Side-chain changes in a nanobody modelled against a Roseateles DUF3060 protein

The target was a DUF3060 domain-containing protein from Roseateles, possibly a single domain of it: MICTIAIAALPLSVHAQPKGVGAIEVNDKVISISGNGHQRTFPCNGRKLEVMGSDHVVTTTGECSHVDVSGANNTVNTAIQAKGVLEVAGANQKVNWKAAGEIRQEISGSDHRIVRVP

The starting nanobody, numbered sequentially along its chain, was: QVQLVESGGGLVQAGGSLRLSCAASGSISNIQAMGWYRQAPGKQRELVAAIFSKGYIVYADSVKGRFTISRDNAKNTVYLQMNSLKPGDTAVYYCNLKLRGDVPSYFYWGQGTQVTVSS

Here is the predicted structure of the unmutated complex.
């Protein structure tokens, strides 16, 4: 049985999902989205969110402990635990984030729009 | 400290090829990603290609099939082979290195190399 069954859709699959390219890896510690053009929503549940590549649109529910967005033209809507970390690197990243307390931010690159939301 | 040195830019006619190189030197460990970005006059800096430590490669749609990114881990060097160049590829090309750190990652840009494609 190949790993495609692990995404729960081997025989059933293909409905109106926006197409993205690249691996998506989800386990009890990390949500990792790679490649180009994924449009997805995940419950973060205290995990690390890694968004790598370009043109992704990622939304989380619940809180992440660490959000790392690298590449270009990604859009991320997320919540971060108090004392958590937001890293944004690359170009033209759009990040809307919220948190109930202070977080650490590390931002590199240019033309980002990084906004704390209520 | 880390330094990034780009080379290989220049002037080329449409349909031509160029190969960009970017060598990283200094204390290099835990590479998360290396890649290329570009910025044309009056436009936002955009990703061209990136290669991640897990082997994922990302290309911008506008360069897929024409550009190939590769990496020489022994030299900490990333390459961009640019074939079938078009005037729209004219830009300053920047090398990028992201190192995974304790908290948070370290991120570096090169100074840029100009690529000009004439029609």
């Amino acid at each position: 049985m190949i790993c495609t069954i692990a995404i729960a859709a081997l025989p059933l699959s293909v409905h109106a999902q926006p197409k993205g390219v690249g691996a998506i890896e989800v386990n009890d510690k990390v949500i990792s989205i790679s490649g180009n053009g994924h449009q997805r929503t995940f419950p973060c549940n205290g995990r690390k969110l890694e968004v790598m590549g370009s043109d992704h649109v990622v939304t989380t529910t619940g809180e992440c402990s660490h959000v790392d967005v690298s590449g270009a033209n990604n859009t991320v809507n997320t919540a971060i635990q108090a004392k958590g970390v937001l890293e944004v690197a690359g170009a033209n990243q759009k990040v809307n984030w919220k948190a109930a307390g202070e977080i650490r931010q590390e931002i590199s690159g240019s033309d980002h729009r990084i906004v704390r939301v209520p | 400290q880390v330094q990034l040195v780009e080379s290989g830019g220049g002037l080329v006619q449409a349909g031509g090829s160029l190969r960009l190189s970017c060598a990283a030197s200094g204390s290099i460990s835990n590479i998360q990603a290396m890649g290329w970005y570009r910025q044309a006059p009056g436009k936002q800096r955009e990703l061209v290609a990136a290669i991640f430590s897990k082997g994922y490669i990302v290309y911008a749609d506008s360069v897929k099939g024409r550009f190939t990114i590769s990496r020489d881990n022994a030299k900490n060097t990333v390459y961009l082979q640019m074939n079938s160049l078009k005037p729209g590829d004219t830009a300053v090309y920047y090398c990028n290195l992201k190192l995974r750190g304790d908290v948070p990652s370290y991120f570096y840009w090169g100074q840029g190399t100009q690529v000009t494609v004439s029609s």

All structures and effects described here were computed, and none rests on a binding measurement.

The first mutant, Ile57Thr, changed a CDR2 residue that had no stable contact with the target. It scored above the starting design and became the reference. Thr57 made no stable contact either, but neighbouring Val58 now lay against target Gly71, so any benefit was probably indirect.

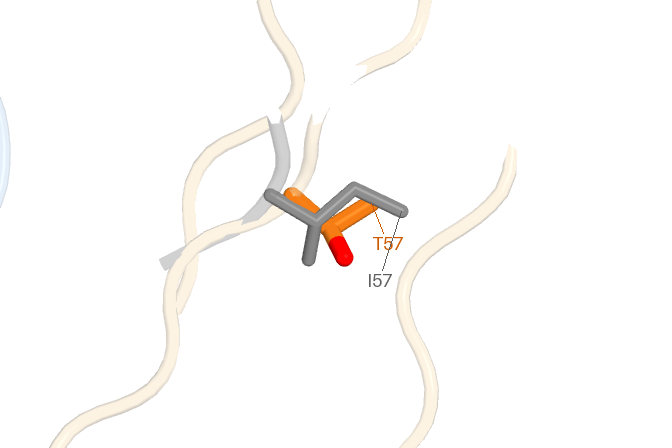
Ile57Thr, with the old binder superposed on the new pose, the old side chain gray and the new one orange; target residues, blue in close-ups, are too distant to appear. The close-ups each come from a single predicted structure, whose polar contacts are dashed; a bond that most other predictions lack is treated as absent in the text.

Val58Ala shortened that neighbour, which rested on target Gly53, Gly71 and Ala72. The modelled interface improved, and the change was kept. Ala58 retained the glycine contacts, and binder Asp61 gained a hydrogen bond to target Asn73, although binder Glu46 came near the similarly charged target Asp111. A smaller side chain may have let the nanobody settle closer to these loops.

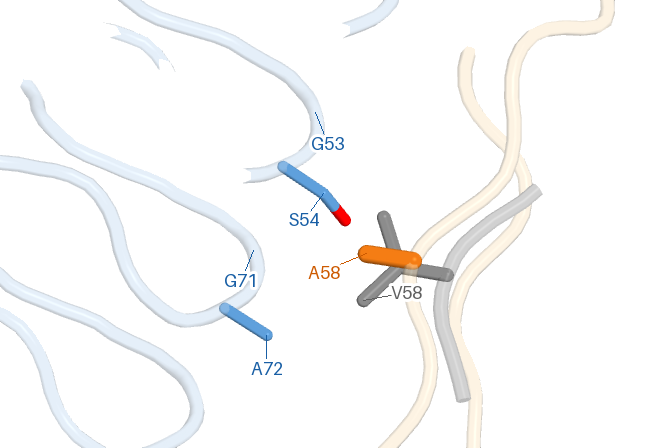
Val58Ala beside target Gly53, Ser54, Gly71 and Ala72.

In CDR1, Gln32Trp replaced a residue that in the reference lay against target Met52. Predicted affinity fell sharply. Trp32 touched Glu50 as well as Met52, but the nanobody adopted a different pose, suggesting that the indole ring did not fit the original arrangement.

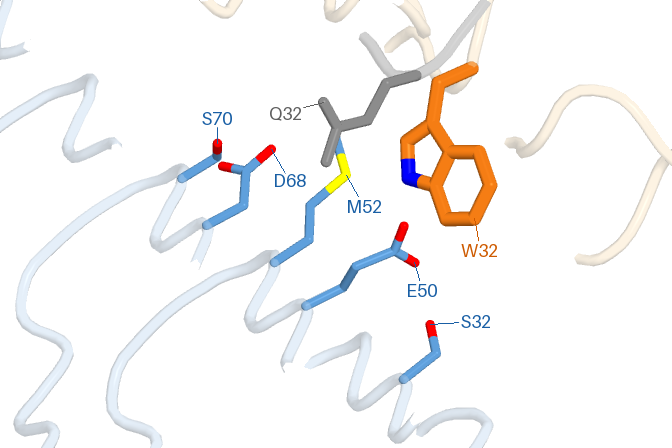
Gln32Trp with target Ser32, Glu50, Met52, Asp68 and Ser70.

Phe52Tyr added a hydroxyl to the CDR2 ring that covered target Met52, Gly53 and Ser70. This mutant was far inferior by the score. Tyr52 contacted Ser34 and Met52 and hydrogen-bonded to the Gly35 backbone, while the pose shifted and binder Ala58 left target Gly71. Accommodating the hydroxyl apparently drew the ring from its seat.

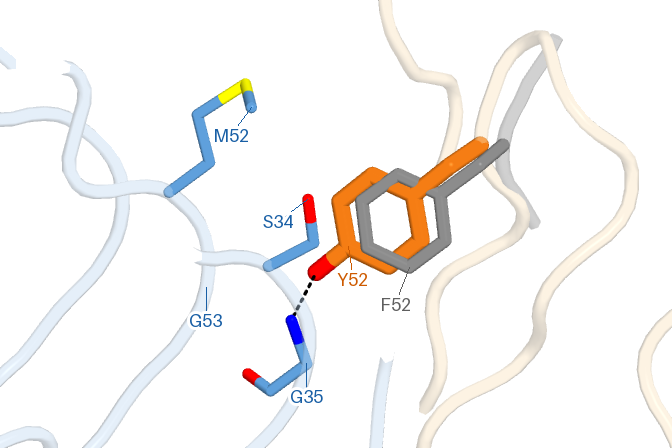
Phe52Tyr with target Ser34, Gly35, Met52 and Gly53, the old binder superposed on the new pose.

Val103Gly removed a CDR3 side chain that leaned on target His66 and Val85. The change was predicted to stabilize the complex and entered the reference. Gly103 only grazed His66 and Glu87, but binder Pro104 moved from target Glu87 to Val85, and binder Gln32 hydrogen-bonded to target Asp68. Binder Arg100 also approached the positive target Lys48. Glycine's flexibility plausibly allowed a better overall fit of the loop.

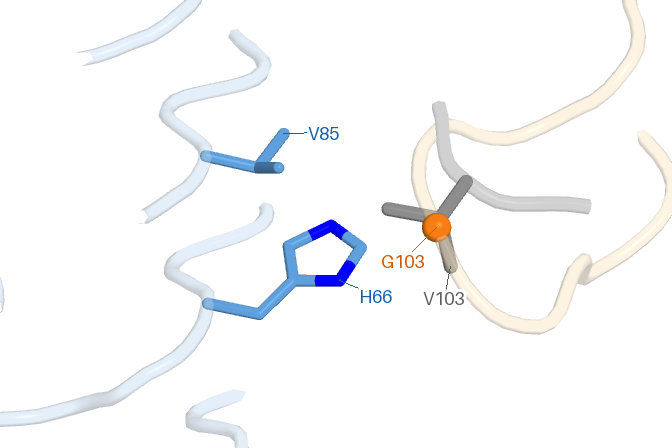
Val103Gly near target His66 and Val85.

Gly103Pro placed a rigid ring at the same lightly engaged position. The mutant scored far below the reference. Pro103 restored the contacts with target His66 and Val85, and binder Pro104 regained target Glu87, much as with valine. Backbone freedom therefore seemed to matter more here than added contact.

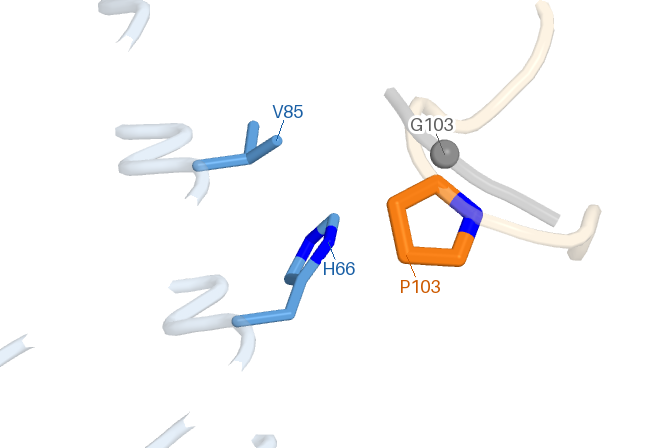
Gly103Pro near target His66 and Val85.

Ala33Ser/Lys98Arg combined changes in CDR1 and CDR3. Ala33 had no lasting target contact, whereas Lys98 formed a salt bridge with target Asp68 and a hydrogen bond with Ser70. Predicted affinity rose, and both changes were carried forward. Ser33 remained out of contact, while Arg98 kept the lysine's partners and added a salt bridge to Glu87. Binder Gln32 gained a hydrogen bond to target Ser70, and binder Tyr37 lost one to the target Gly90 backbone. The broad guanidinium group spanning the acids is a likely explanation, although neither change was tested alone.

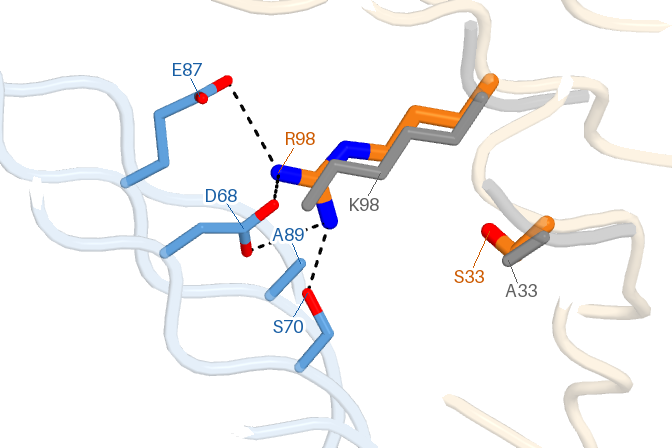
Ala33Ser/Lys98Arg with target Asp68, Ser70, Glu87 and Ala89.

Gln32Ile/Phe52Tyr altered the amide that bonded to target Asp68 and Ser70, together with the ring lying over Met52, Gly53 and Ser70. The modelled interface deteriorated markedly. Ile32, unable to form side-chain hydrogen bonds, merely brushed Met52. Tyr52 stayed on Met52 and bonded to Ser70 and the Gly71 backbone, but left Gly53. Since tyrosine had already fared poorly alone, the isoleucine's share of the loss was uncertain.

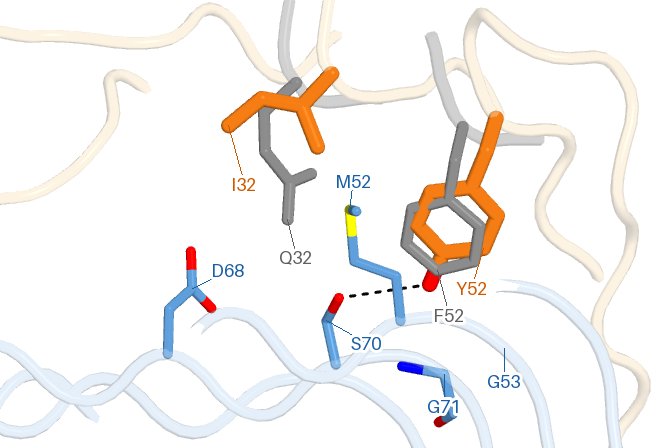
Gln32Ile/Phe52Tyr with target Met52, Gly53, Asp68, Ser70 and Gly71.

Thr57Lys introduced a charge at a CDR2 position by now in faint contact with target Gly53 and Ser54. The score was essentially unchanged, and threonine was retained. Lys57 only skimmed Ser54, consistent with a peripheral site offering no charged partner.

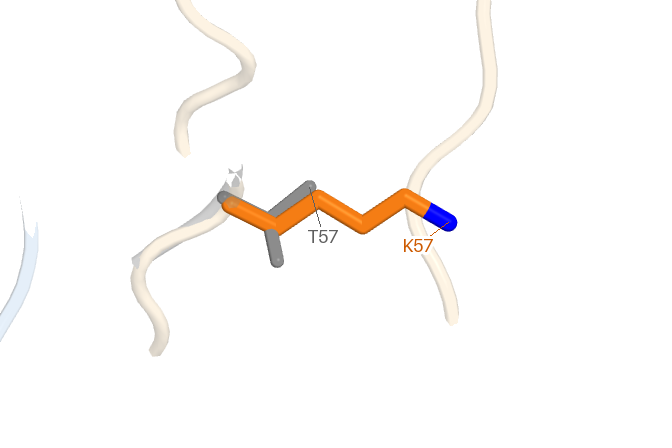
Thr57Lys, with no target residue near enough to be drawn.

Arg98Tyr exchanged the side chain linking target Asp68, Glu87 and Ser70 for an aromatic one. It was predicted to destabilize the complex severely. No reliable pose emerged, so new contacts could not be assigned, but a neutral ring would be a poor substitute for a cation between carboxylates.

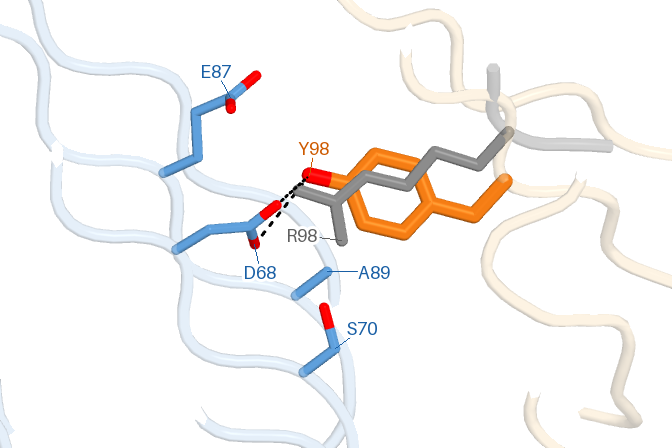
Arg98Tyr with target Asp68, Ser70, Glu87 and Ala89.

Arg98Lys/Ser105His changed that arginine along with CDR3 Ser105, which hydrogen-bonded to target Glu87 through both backbone and side chain. The pair scored well below the reference, by a large margin. Lys98 held Asp68 and Ser70 but not Glu87, and His105 scarcely reached Glu87. Binder Tyr37 and Phe107 gained contacts with target Gly90 and Ser108, respectively, without compensating. Releasing Glu87 was the probable cause, though the loss could not be divided between the changes.

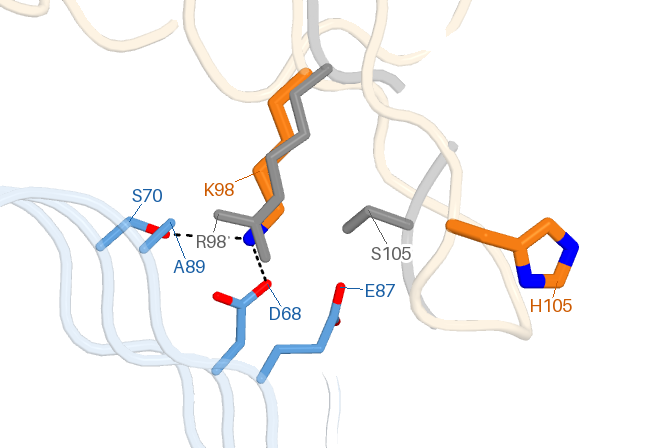
Arg98Lys/Ser105His with target Asp68, Ser70, Glu87 and Ala89.

Phe52Gly deleted the ring resting on target Met52, Gly53 and Ser70. Predicted affinity dropped steeply. Gly52 made no persistent contact, the pose shifted, and hydrogen bonds from binder Gln32 to target Ser70 and from binder Tyr56 to the target Ala23 backbone disappeared. Together with the tyrosine result, this suggested that the plain phenyl ring positioned the surrounding loops.

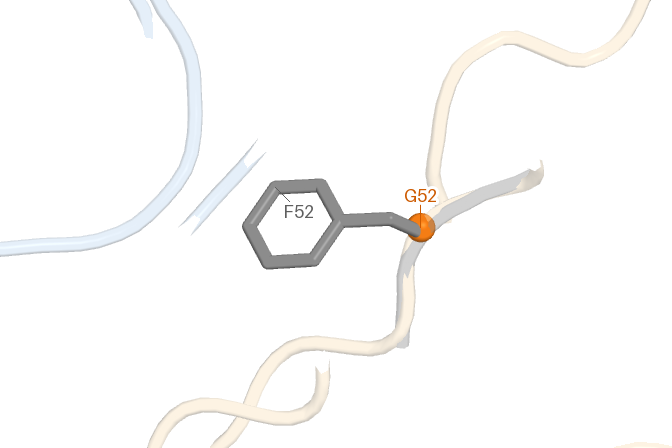
Phe52Gly, with the old binder superposed on the new pose and no target residue near enough to be drawn.

Pro104Trp enlarged the CDR3 residue that sat against target Val85, Arg104 and Glu106. The mutant was inferior by the score. Trp104 contacted target Glu87 and Arg104 but left Val85 and Glu106, and a new backbone hydrogen bond from binder Gly103 to target His66 did not offset this. The compact proline may have suited both this surface and the turn of the loop.

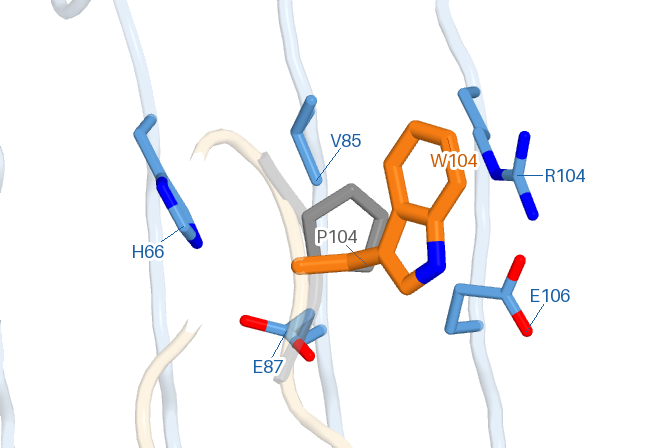
Pro104Trp with target His66, Val85, Glu87, Arg104 and Glu106.

Arg98Gln put a neutral amide in place of the group engaging target Asp68, Glu87 and Ser70. It scored far below the reference, and the nanobody could not be placed with confidence. As with tyrosine, hydrogen-bonding capacity without a positive charge appeared insufficient.

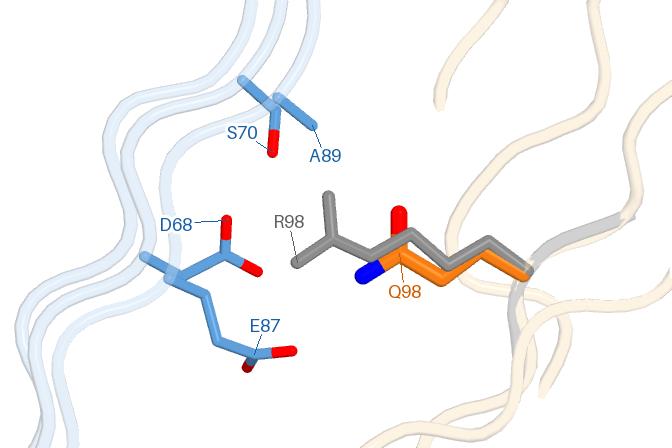
Arg98Gln superposed on the earlier design's pose, with target Asp68, Ser70, Glu87 and Ala89.

Phe107Arg replaced a CDR3 ring in marginal contact with target Glu87, Ala89 and Ser108. Predicted affinity stayed about level, and the change was not adopted. Arg107 formed a salt bridge with Glu87 and lay against Glu106, and binder Tyr37 gained contacts with target Gly90 and Gly109, but binder Gln32 lost its bond to target Asp68. These effects may have cancelled, particularly as Glu87 already had a cationic partner.

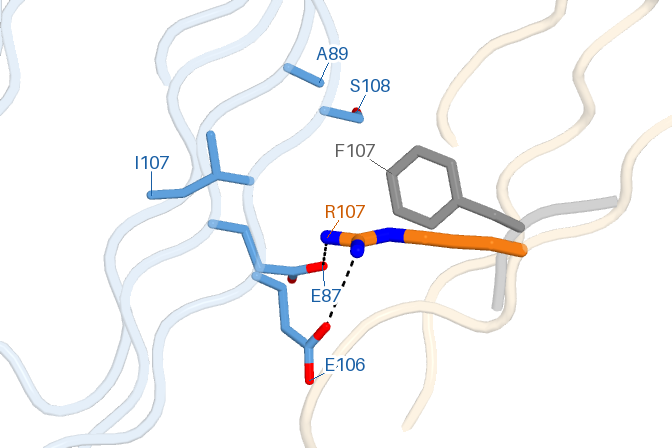
Phe107Arg with target Glu87, Ala89, Glu106, Ile107 and Ser108.

Ala58Asp/Arg100Lys changed the CDR2 alanine against target Gly53 and Gly71 and the CDR3 arginine that paired with target Glu50 near Lys48. The combination was far inferior by the score. With no dependable pose, the contacts offered no explanation. A carboxylate pressed against the glycine loops could have been costly, as could a weaker link to Glu50, but neither change was isolated.

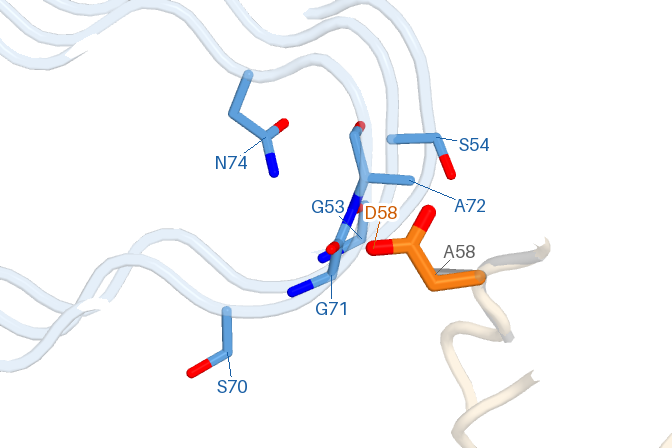
Ala58Asp/Arg100Lys superposed on the earlier design's pose, with target Gly53, Ser54, Ser70, Gly71, Ala72 and Asn74.

The best design overall carried Ala33Ser/Ile57Thr/Val58Ala/Lys98Arg/Val103Gly. It scored far above the starting nanobody and had a confidently predicted interface. Its sequence was: QVQLVESGGGLVQAGGSLRLSCAASGSISNIQSMGWYRQAPGKQRELVAAIFSKGYTAYADSVKGRFTISRDNAKNTVYLQMNSLKPGDTAVYYCNLRLRGDGPSYFYWGQGTQVTVSS

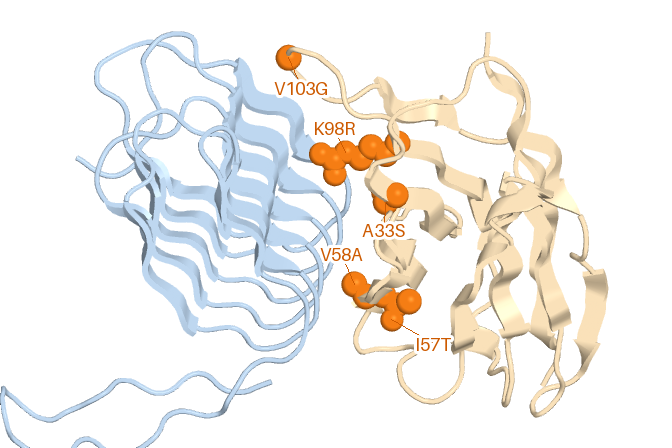
The final complex, with the target pale blue, the binder pale orange and side chains differing from the start as orange spheres.

Taken together, the predictions favored a binder that met the target's acidic strands with well-placed cations and hydrogen bonds. Binder position 98 called for a positive charge, with arginine in the best design reaching target Asp68, Glu87 and Ser70. Binder Gln32 reinforced Asp68 and Ser70, and binder Ser105 held Glu87. Binder Arg100 and Lys54 paired with target Glu50 and Glu25, and binder Tyr56 covered the region around target Ala23 and Ser34, although none of these was varied alone.

Elsewhere the predictions favored close fit: phenylalanine at binder position 52 over target Met52 and Gly53, alanine at 58 against the glycine loops, and flexible glycine at 103 followed by proline at 104 on target Val85. Binder positions 57 and 107 tolerated a basic residue without predicted gain. The choices to avoid, by these models, were a neutral residue at 98, tyrosine or glycine at 52, proline at 103, tryptophan at 32 or 104, and combinations that released target Glu87.